Biochemist: The target is a GFA family protein from Rhodobacterales, with this sequence: MDKPPLTVAYCHCEDCRRWTGAPVAAFAAFDRADVISQLPNAFSGAPGVERWTCPTCHAPLAAAFDYLPDQIYVPIGIVDQADTLLPEMHSHAGSALPWLHIDDDLPRANASARKALNTASK

The starting antibody Fv, heavy and light chains, is: VH: QVQLVQSGPEVKKPGASVKVSCKASGYTSSSYRISWVRQAPGQGLEWLGWIKLNFGVTNYAQKFQGRVTMTTDTSTSTASMELRSLRSDDTAVYYCARLVYILIITPSTYFEIWFDPWGQGTLVTVSS VL: DIQMTQSPVSLSASVGDRVTITCRASQSISKFLNWYQQKPGRAPKLLIYYASNLQTGGPSRFSGRGSETEFSLTISSLQPEDFATYYCQQYRRLPLTFGQGTKLEIK

Here is the predicted structure of the unmutated complex.
Amino acid sequence: MDKPPLTVAYCHCEDCRRWTGAPVAAFAAFDRADVISQLPNAFSGAPGVERWTCPTCHAPLAAAFDYLPDQIYVPIGIVDQADTLLPEMHSHAGSALPWLHIDDDLPRANASARKALNTASK
Amino acid sequence: QVQLVQSGPEVKKPGASVKVSCKASGYTSSSYRISWVRQAPGQGLEWLGWIKLNFGVTNYAQKFQGRVTMTTDTSTSTASMELRSLRSDDTAVYYCARLVYILIITPSTYFEIWFDPWGQGTLVTVSS
Amino acid sequence: DIQMTQSPVSLSASVGDRVTITCRASQSISKFLNWYQQKPGRAPKLLIYYASNLQTGGPSRFSGRGSETEFSLTISSLQPEDFATYYCQQYRRLPLTFGQGTKLEIK
């Protein structure tokens, strides 16, 4: 069975901007088996999406998608070792804010927000 | 129990290349990172880099950038490390090790990283 | 790169002694530090992770402490099987780096 790889990606989609409050988000995908967490109760803003926020500081903690049940997605900005989580691609690049310029040679994809982090071949 | 079995010892001349292989057994997943760490005789440990088994994404320590290539063959669960332009100070035991990588989300978000298990080591001797 | 400096380079001690080995980081690494034990002719083995957590199945006489730049490994009552070389290893930043090692010899 092909599993999506652990991937670090920028996500330019509007849903990610709204949830994080940043002009672009970046997420790391982890296998759930490699995650140890005492997450609060999830909330669902859309069918097939679970999200967790910190009950104390309200920061985004994690998201999960029903079409990728073995993975959990974490905003890299809350990770203490964030500088070791190098982005590998831009997802939803067509939705990027027109004034946002990130100078790199990473692949750009127009995949949907819900598929952004599982697009390994772009 | 997961095991990493490495290829046998190598003797090389300066300027040559060496390729060391590392076969994983007892795994059902190919999502792990394999790291390479070396130990010169009587010396400490030095990390060379890692490779993700499932797509071959690599991260090399800057010291070895340009001289090292790491590859995978997912059909045989084998990782390989090639070190080029060998010098006498490249003489060392070369270990492969699974990089355990575990995310902790609460009360703060960080990940744990350690090497477990290790292969048995491969002695590479570079001499004229 | 983050440089890890261990002290002492070697030491000798008797069975039953309390032994402390130190490790200093060139910059803050929070608690992102592991300790490994390596016996002659064998690969290193994880002892302590996250500065102070004993690996499952490890002997309770081993303990770790410290944060930021100063760390130590303590063996509360030295046993004959504890002669080995001990390495600290940081995982705050890439490249992953090790201390130069501390060789513990039993008198």
């Amino acid at each position: 069975m092909d599993k999506p790889p652990l991937t670090v990606a920028y996500c330019h989609c509007e849903d990610c901007r709204r949830w994080t409050g940043a002009p672009v988000a970046a997420f790391a995908a982890f296998d759930r088996a490699d995650v140890i967490s005492q997450l609060p109760n999830a909330f669902s803003g859309a069918p097939g999406v679970e999200r967790w926020t910190c009950p104390t500081c309200h920061a985004p903690l994690a998201a999960a998608f029903d079409y990728l049940p073995d993975q959990i997605y974490v905003p890299i900005g809350i990770v203490d070792q964030a500088d070791t989580l190098l982005p590998e691609m831009h997802s939803h690049a067509g939705s990027a804010l027109p004034w946002l310029h990130i100078d790199d040679d990473l692949p750009r994809a127009n995949a949907s927000a819900r598929k952004a982090l599982n697009t390994a071949s772009k | 129990q997961v095991q990493l079995v490495q290829s046998g010892p190598e003797v090389k001349k300066p300027g040559a290349s060496v390729k060391v292989s590392c076969k994983a057994s007892g795994y059902t997943s190919s999502s792990y990172r394999i790291s390479w760490v070396r130990q010169a005789p009587g010396q400490g440990l030095e990390w060379l880099g890692w490779i993700k088994l499932n797509f071959g994404v690599t991260n090399y320590a800057q010291k070895f950038q340009g001289r090292v290539t790491m590859t995978t063959d997912t059909s045989t669960s084998t990782a390989s490390m090639e070190l080029r332009s060998l010098r006498s100070d490249d003489t060392a035991v070369y270990y492969c090790a699974r990089l355990v990588y575990i995310l902790i989300i609460t009360p703060s978000t960080y990940f744990e990283i350690w090497f477990d298990p290790w292969g048995q080591g491969t002695l590479v001797t570079v001499s004229s | 790169d983050i440089q890890m400096t261990q002290s002492p380079v070697s030491l000798s001690a008797s069975v039953g002694d309390r032994v402390t080995i130190t490790c200093r980081a060139s910059q803050s690494i929070s608690k992102f530090l592991n300790w490994y034990q390596q016996k002659p002719g064998r690969a290193p083995k994880l002892l302590i992770y996250y500065a102070s957590n004993l690996q499952t199945g490890g002997p309770s006489r081993f303990s770790g402490r410290g944060s930021e730049t100063e760390f130590s490994l303590t063996i509360s009552s030295l046993q004959p099987e504890d002669f080995a070389t001990y390495y600290c290893q940081q995982y705050r930043r890439l490249p992953l780096t090790f201390g130069q090692g501390t060789k513990l010899e039993i008198k």

Structural biologist: Every structure and every effect on binding here is a prediction from a computer model of the interface, not a measurement.

Biochemist: With residues numbered sequentially along each chain, the first design is light Leu94Gly, in CDR-L3. How does it compare with the start?

Structural biologist: The modelled interface is about as good as before. Light Leu94 rests against Thr84, in a target helix. Glycine has no side chain to offer and keeps no steady contact, and the binder shifts its pose. That leucine contact seems dispensable, though the shift may mask a cost. The starting sequence remains the baseline.

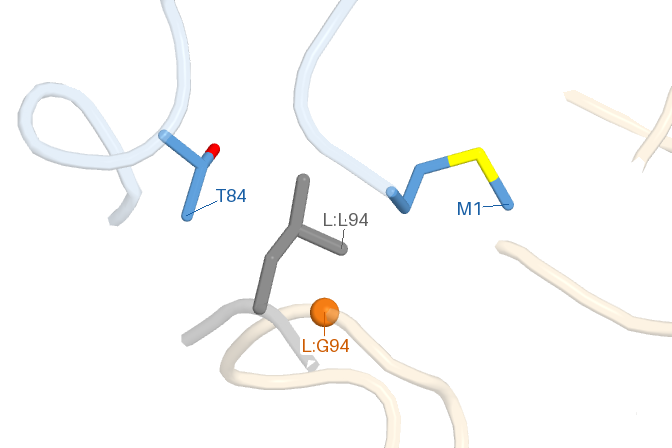
Light Leu94Gly is shown with the old side chain in gray, the new residue in orange, and target Met1 and Thr84 in blue. Here and below, any dashes link polar atoms that lie close in one sampled model; the discussion ignores those that don't recur across predictions.

Biochemist: What does heavy Ile102Trp do in CDR-H3?

Structural biologist: It brings neither a predicted gain nor a loss. The isoleucine lies against target Ile36, whereas the larger tryptophan meets target Met1. Nearby, heavy Leu103 loses touch with target Val35, and heavy Ile105 with target Ser37. The added bulk appears only to trade contacts, so the swap is left behind.

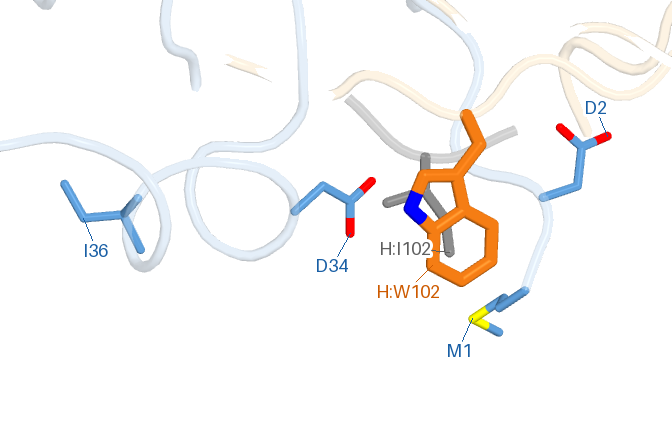
Heavy Ile102Trp is shown with target Met1, Asp2, Asp34 and Ile36.

Biochemist: And heavy Ile102Arg, at the same position?

Structural biologist: That is a predicted gain, and it becomes the baseline. Arginine also leaves target Ile36 for Met1, and the same neighboring contacts go. This time, though, the loop's hydrogen bonds rearrange. The heavy Leu103 backbone switches from target Ile36 to Gln38, the heavy Ile105 backbone also bonds to Gln38, and heavy Tyr101 bonds to the backbone of target Thr84.

Since tryptophan reaches Met1 without benefit, I infer that these new bonds matter more. A positive charge may also suit the nearby target Asp2 and Asp34, although no salt bridge appears.

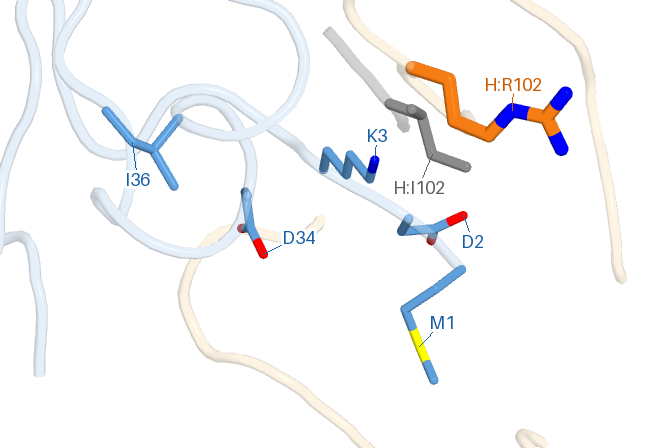
Heavy Ile102Arg is shown with target Met1, Asp2, Lys3, Asp34 and Ile36.

Biochemist: With that arginine in place, how does heavy Tyr110His fare, further along CDR-H3?

Structural biologist: The calculation finds little to choose between them. Histidine sits against target Asp80 just as tyrosine does, so either ring seems adequate. Heavy Ser108 adds a hydrogen bond to that aspartate and heavy Leu103 recovers target Val35, but without a net benefit. Tyrosine stays.

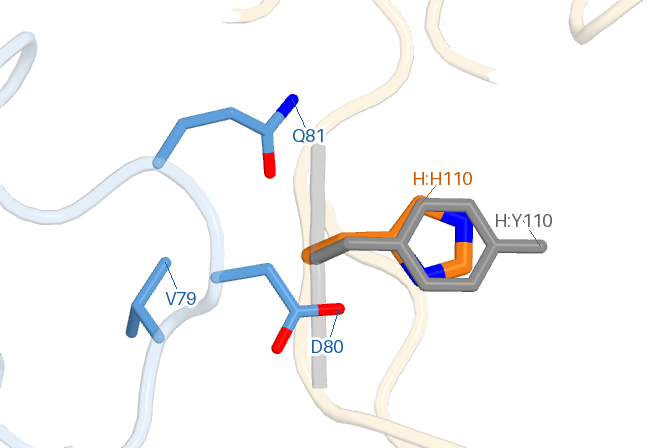
Heavy Tyr110His appears beside target Val79, Asp80 and Gln81.

Biochemist: What about heavy Arg33Phe, in CDR-H1?

Structural biologist: The prediction is essentially unchanged, and the swap is not kept. Arginine only grazes target Pro5, while phenylalanine settles against target Pro4, a common pairing of an aromatic ring with proline. Heavy Lys52 gains a hydrogen bond to the target Pro5 backbone and heavy Phe55 meets target Glu88, but heavy Phe111 loses its contact with Pro5. These changes may simply cancel.

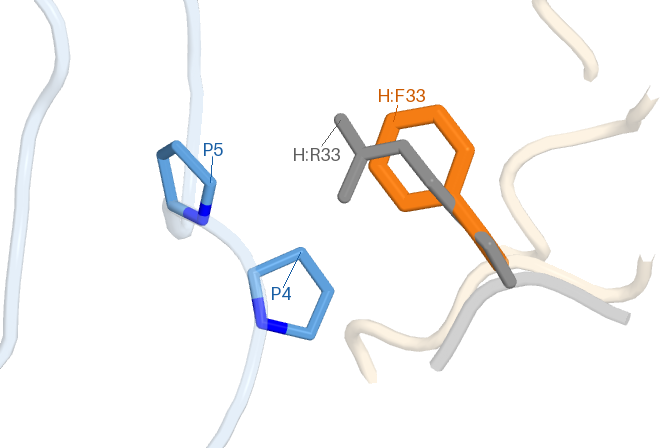
Heavy Arg33Phe is shown with target Pro4 and Pro5.

Biochemist: And the neighboring swap, heavy Tyr32Asp?

Structural biologist: It comes out level with the baseline, which stands. Tyrosine brushes target Asp2 and Pro4, and aspartate brushes only Pro4. Heavy Phe55 also loses contact with target Ala120. Tolerance of such different chemistry suggests that heavy position 32 contributes little in this design.

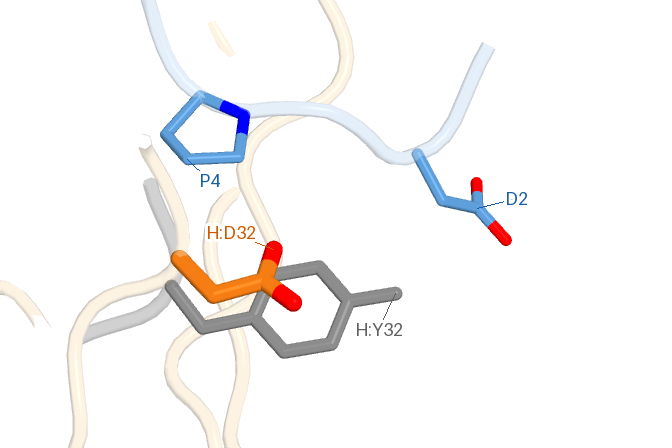
Heavy Tyr32Asp is drawn with target Asp2 and Pro4.

Biochemist: How does heavy Tyr101Ile/Phe111Leu do, with both swaps in CDR-H3?

Structural biologist: The modelled interface improves, and both are carried forward. Heavy Tyr101 lies against target Pro4, Pro5 and Thr84 and hydrogen-bonds to the backbones of Lys3 and Thr84. Isoleucine gives that up and only skims target Phe30. At heavy 111, leucine keeps the phenylalanine's nonpolar contacts with target Phe30, Val79 and Leu85, as well as its backbone hydrogen bond to Gln81. It leaves Pro5 and fits against Gln81.

Elsewhere, heavy Arg33 takes over bonding to the target Thr84 backbone, heavy Arg102 reaches target Ile36, and heavy Leu103 regains target Val35. Heavy Leu103 and Ile105 both release target Gln38. Smaller aliphatic side chains may let the loop settle better on this nonpolar surface, but neither swap can be credited alone.

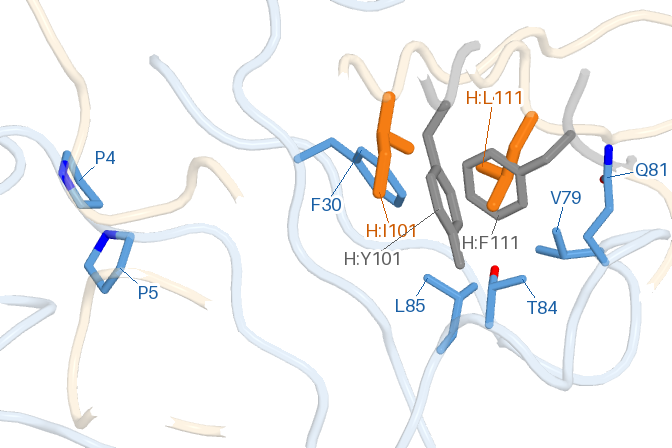
Heavy Tyr101Ile/Phe111Leu is shown with target Pro4, Pro5, Phe30, Val79, Gln81, Thr84 and Leu85.

Biochemist: What happens with heavy Arg98Lys, at the base of CDR-H3?

Structural biologist: It is favored by the calculation and joins the baseline. Arginine has no lasting contact with the target, whereas lysine forms a salt bridge with target Asp2. The heavy Ile101 backbone now hydrogen-bonds to target Asp2 and the Lys3 backbone, and heavy Ser30 bonds to the backbone of target Ala120. In exchange, heavy Arg102 and Leu103 let go of target Ile36, and heavy Ser31 loosens from target Leu6.

The charge is the same, so the likely difference is shape. Lysine's compact tip may fit the target's N-terminal segment better than arginine's broad, flat one.

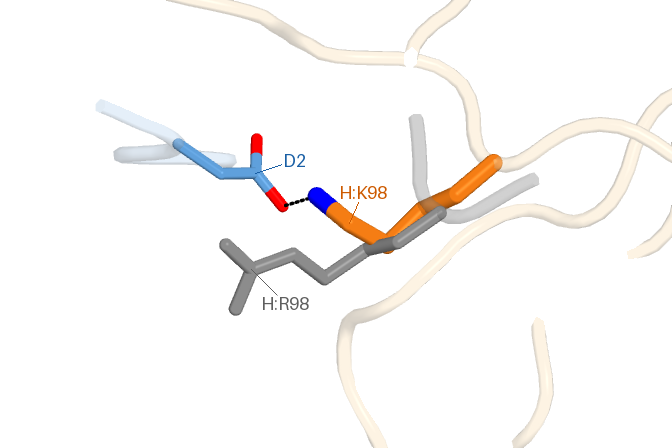
Heavy Arg98Lys is shown with target Asp2.

Biochemist: From that baseline, what does heavy Ser31Asn do in CDR-H1?

Structural biologist: Predicted binding hardly moves, so serine stays. It makes only glancing contact with target Pro4, Pro5, Leu6 and Ala120. Asparagine hydrogen-bonds to the Pro5 backbone, and heavy Lys98 fits more closely against target Asp2, but the bond from heavy Ser30 to target Ala120 disappears. A new hydrogen bond often adds little when it replaces one with water.

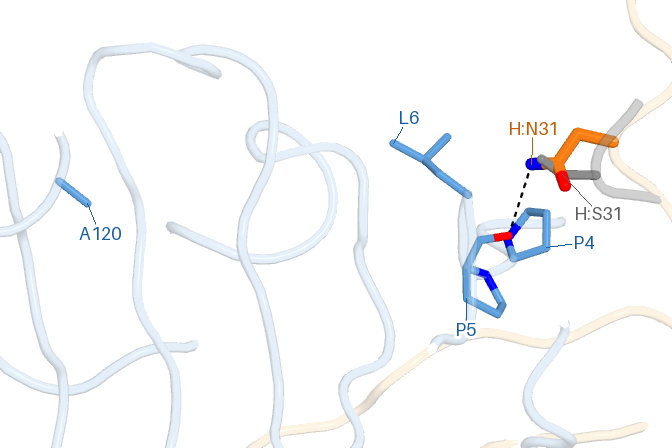
Heavy Ser31Asn appears with target Pro4, Pro5, Leu6 and Ala120.

Biochemist: And heavy Ser31Thr?

Structural biologist: The calculation is again indifferent, and the baseline holds. Threonine, with its extra methyl group, makes a firmer contact with target Leu6, while heavy Ser30 again loses its bond to target Ala120. There seems to be room for a slightly larger residue, but no reward for it.

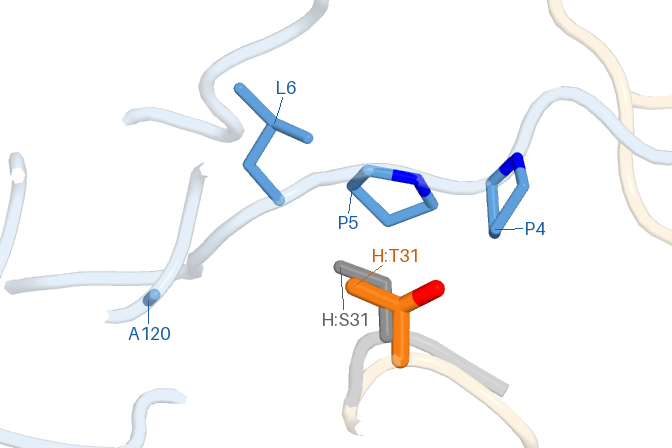
Heavy Ser31Thr is drawn with target Pro4, Pro5, Leu6 and Ala120.

Biochemist: What about heavy Ser31Phe?

Structural biologist: That is a predicted loss, and it is dropped. The ring does lie against target Pro5 and Leu6, but the pose shifts. Heavy Lys98 loses its salt bridge to target Asp2, heavy Val100 leaves the same aspartate, and the heavy Ser30 bond goes. Heavy Phe55 picks up target Leu117 and heavy Leu103 makes backbone bonds with target Asp34 and Ile36, without making up the difference.

Asparagine and threonine lose the Ser30 bond harmlessly, so I suspect the damage comes from the bulky ring levering the binder away from Asp2.

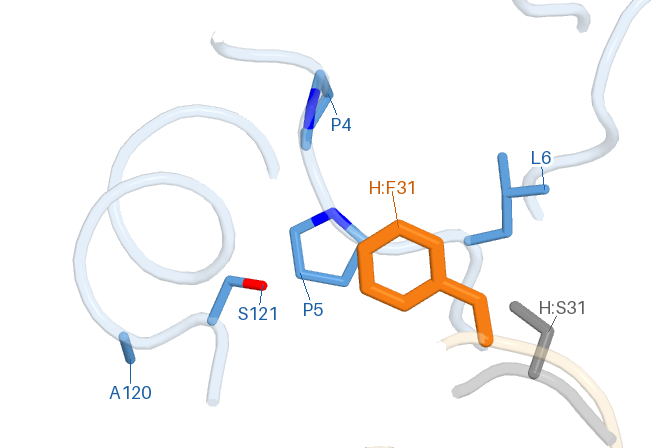
Heavy Ser31Phe is shown with target Pro4, Pro5, Leu6, Ala120 and Ser121.

Biochemist: How does heavy Arg33Tyr compare with the baseline?

Structural biologist: The modelled interface holds steady, and arginine is retained. Here arginine lightly touches target Pro5 and Thr84, whereas tyrosine rests on Pro5. Heavy Lys52 also closes on that proline and bonds to its backbone, and heavy Asn54 bonds to the target Leu6 backbone. Against that, heavy Ser30 loses target Ala120 and heavy Leu103 loses target Val35. As with phenylalanine, a ring here finds a proline without any clear advantage.

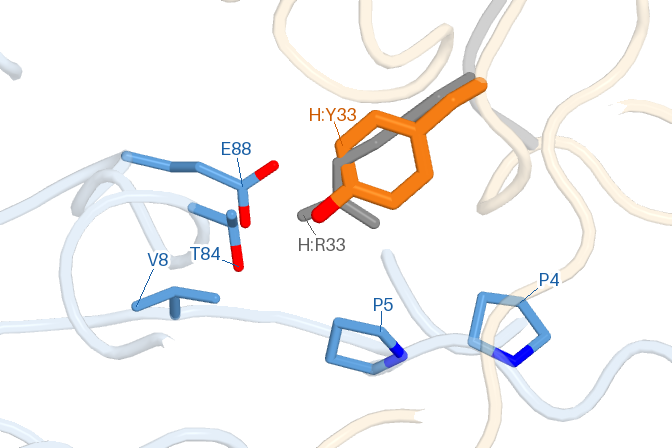
Heavy Arg33Tyr appears with target Pro4, Pro5, Val8, Thr84 and Glu88.

Biochemist: What does heavy Lys52Arg do in CDR-H2?

Structural biologist: It is neutral in the calculation, so lysine stays. Both residues lie against target Glu88, form a salt bridge with it, and hydrogen-bond to the target Leu6 backbone. Arginine adds a bond to the target Pro5 backbone, but lysine apparently already supplies what is useful here, a positive charge on a long side chain.

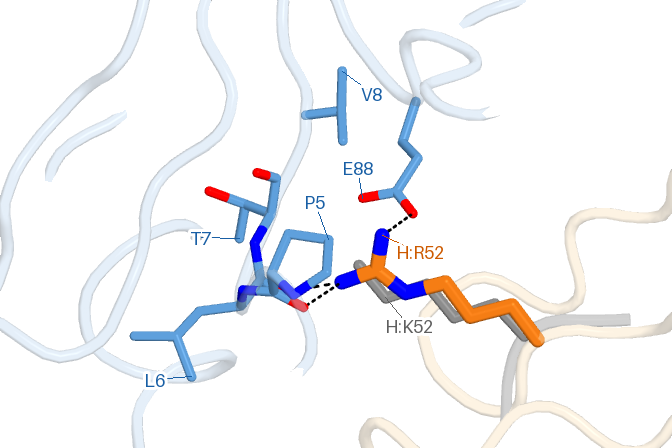
Heavy Lys52Arg is shown with target Pro5, Leu6, Thr7, Val8 and Glu88.

Biochemist: And light Tyr91Ala, in CDR-L3?

Structural biologist: This design is disfavored by the calculation and is set aside. The hydrogen bond from light 91 to target Gln81 uses the binder's backbone, so alanine keeps it. Only the heavy Ser30 bond to target Ala120 is lost, and other designs tolerate that. The contacts therefore don't explain the result. The ring might support the neighboring loops, but that is conjecture.

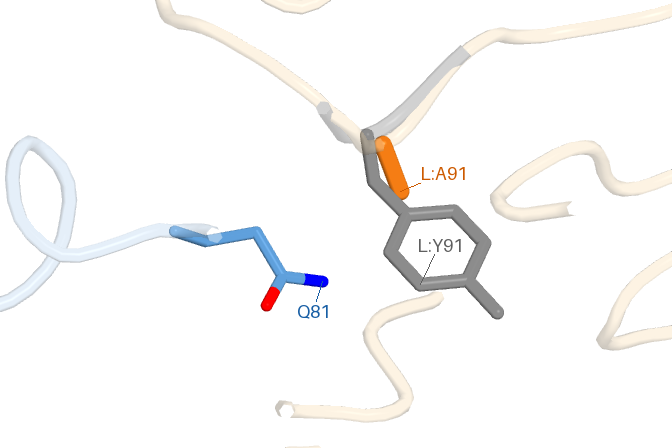
Light Tyr91Ala is drawn with target Gln81.

Biochemist: What happens with heavy Leu103Thr, in CDR-H3?

Structural biologist: The modelled interface deteriorates sharply, so leucine stays. It nestles against target Phe30 and Val35 and makes a backbone hydrogen bond to Gln38. Threonine keeps Phe30, loses Val35, and bonds backbone to backbone with target Ile36 instead. Heavy Ile105 trades its Gln38 bond for one to Ile36 and moves onto target Val35 and Ser37. Further away, heavy Thr109 loses target Val79, and light Arg92 no longer lies against target Asp80.

A short, polar side chain probably cannot fill this hydrophobic patch, and the loop's adjustment seems to disturb the adjoining contacts.

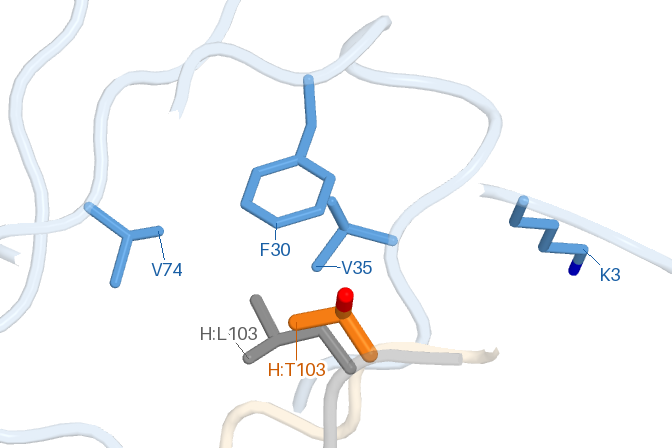
Heavy Leu103Thr is shown with target Lys3, Phe30, Val35 and Val74.

Biochemist: Which design is best overall?

Structural biologist: The one carrying heavy Arg98Lys/Tyr101Ile/Ile102Arg/Phe111Leu, with the light chain unchanged. It shows a large predicted gain over the start, and its interface is modelled with confidence. Its sequence is: VH: QVQLVQSGPEVKKPGASVKVSCKASGYTSSSYRISWVRQAPGQGLEWLGWIKLNFGVTNYAQKFQGRVTMTTDTSTSTASMELRSLRSDDTAVYYCAKLVIRLIITPSTYLEIWFDPWGQGTLVTVSS VL: DIQMTQSPVSLSASVGDRVTITCRASQSISKFLNWYQQKPGRAPKLLIYYASNLQTGGPSRFSGRGSETEFSLTISSLQPEDFATYYCQQYRRLPLTFGQGTKLEIK

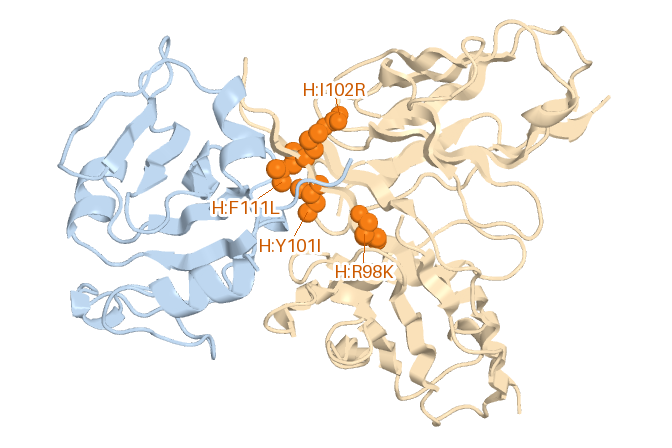
The whole final complex is shown with the target in pale blue, the binder in pale orange, and the side chains that differ from the start as orange spheres.

Biochemist: So what does this target want from a binder?

Structural biologist: The predictions favor an interface led by CDR-H3, with medium-sized aliphatic side chains on the target's nonpolar surfaces. Heavy Leu103 on target Phe30 and Val35 has the clearest support. Heavy Ile105 covers target Leu39 and Leu61, heavy Leu111 covers Val79 and Leu85, and heavy Ile101 lies on Pro4 and Pro5, though the swaps at 101 and 111 are supported only as a pair. The loop's backbone adds hydrogen bonds to target Lys3, Gln38, Asp80 and Gln81.

Around that core, the predictions favor well-placed positive charges: lysine at heavy 98 for target Asp2, lysine or arginine at heavy 52 for target Glu88, and arginine at heavy 102, whose benefit may be indirect. Light Phe32, Tyr91, Arg92 and Leu94 line the target stretch from Asp80 to Thr84, where the tyrosine is worth keeping and the leucine appears replaceable.

They disfavor shrinking heavy Leu103 to a polar threonine, trimming light Tyr91 to alanine, and putting a bulky ring at heavy 31, where small polar residues are tolerated. Extra CDR-H1 contacts bring no predicted gain by themselves, so the priority is to preserve the hydrophobic fit of CDR-H3 and the salt bridge to target Asp2.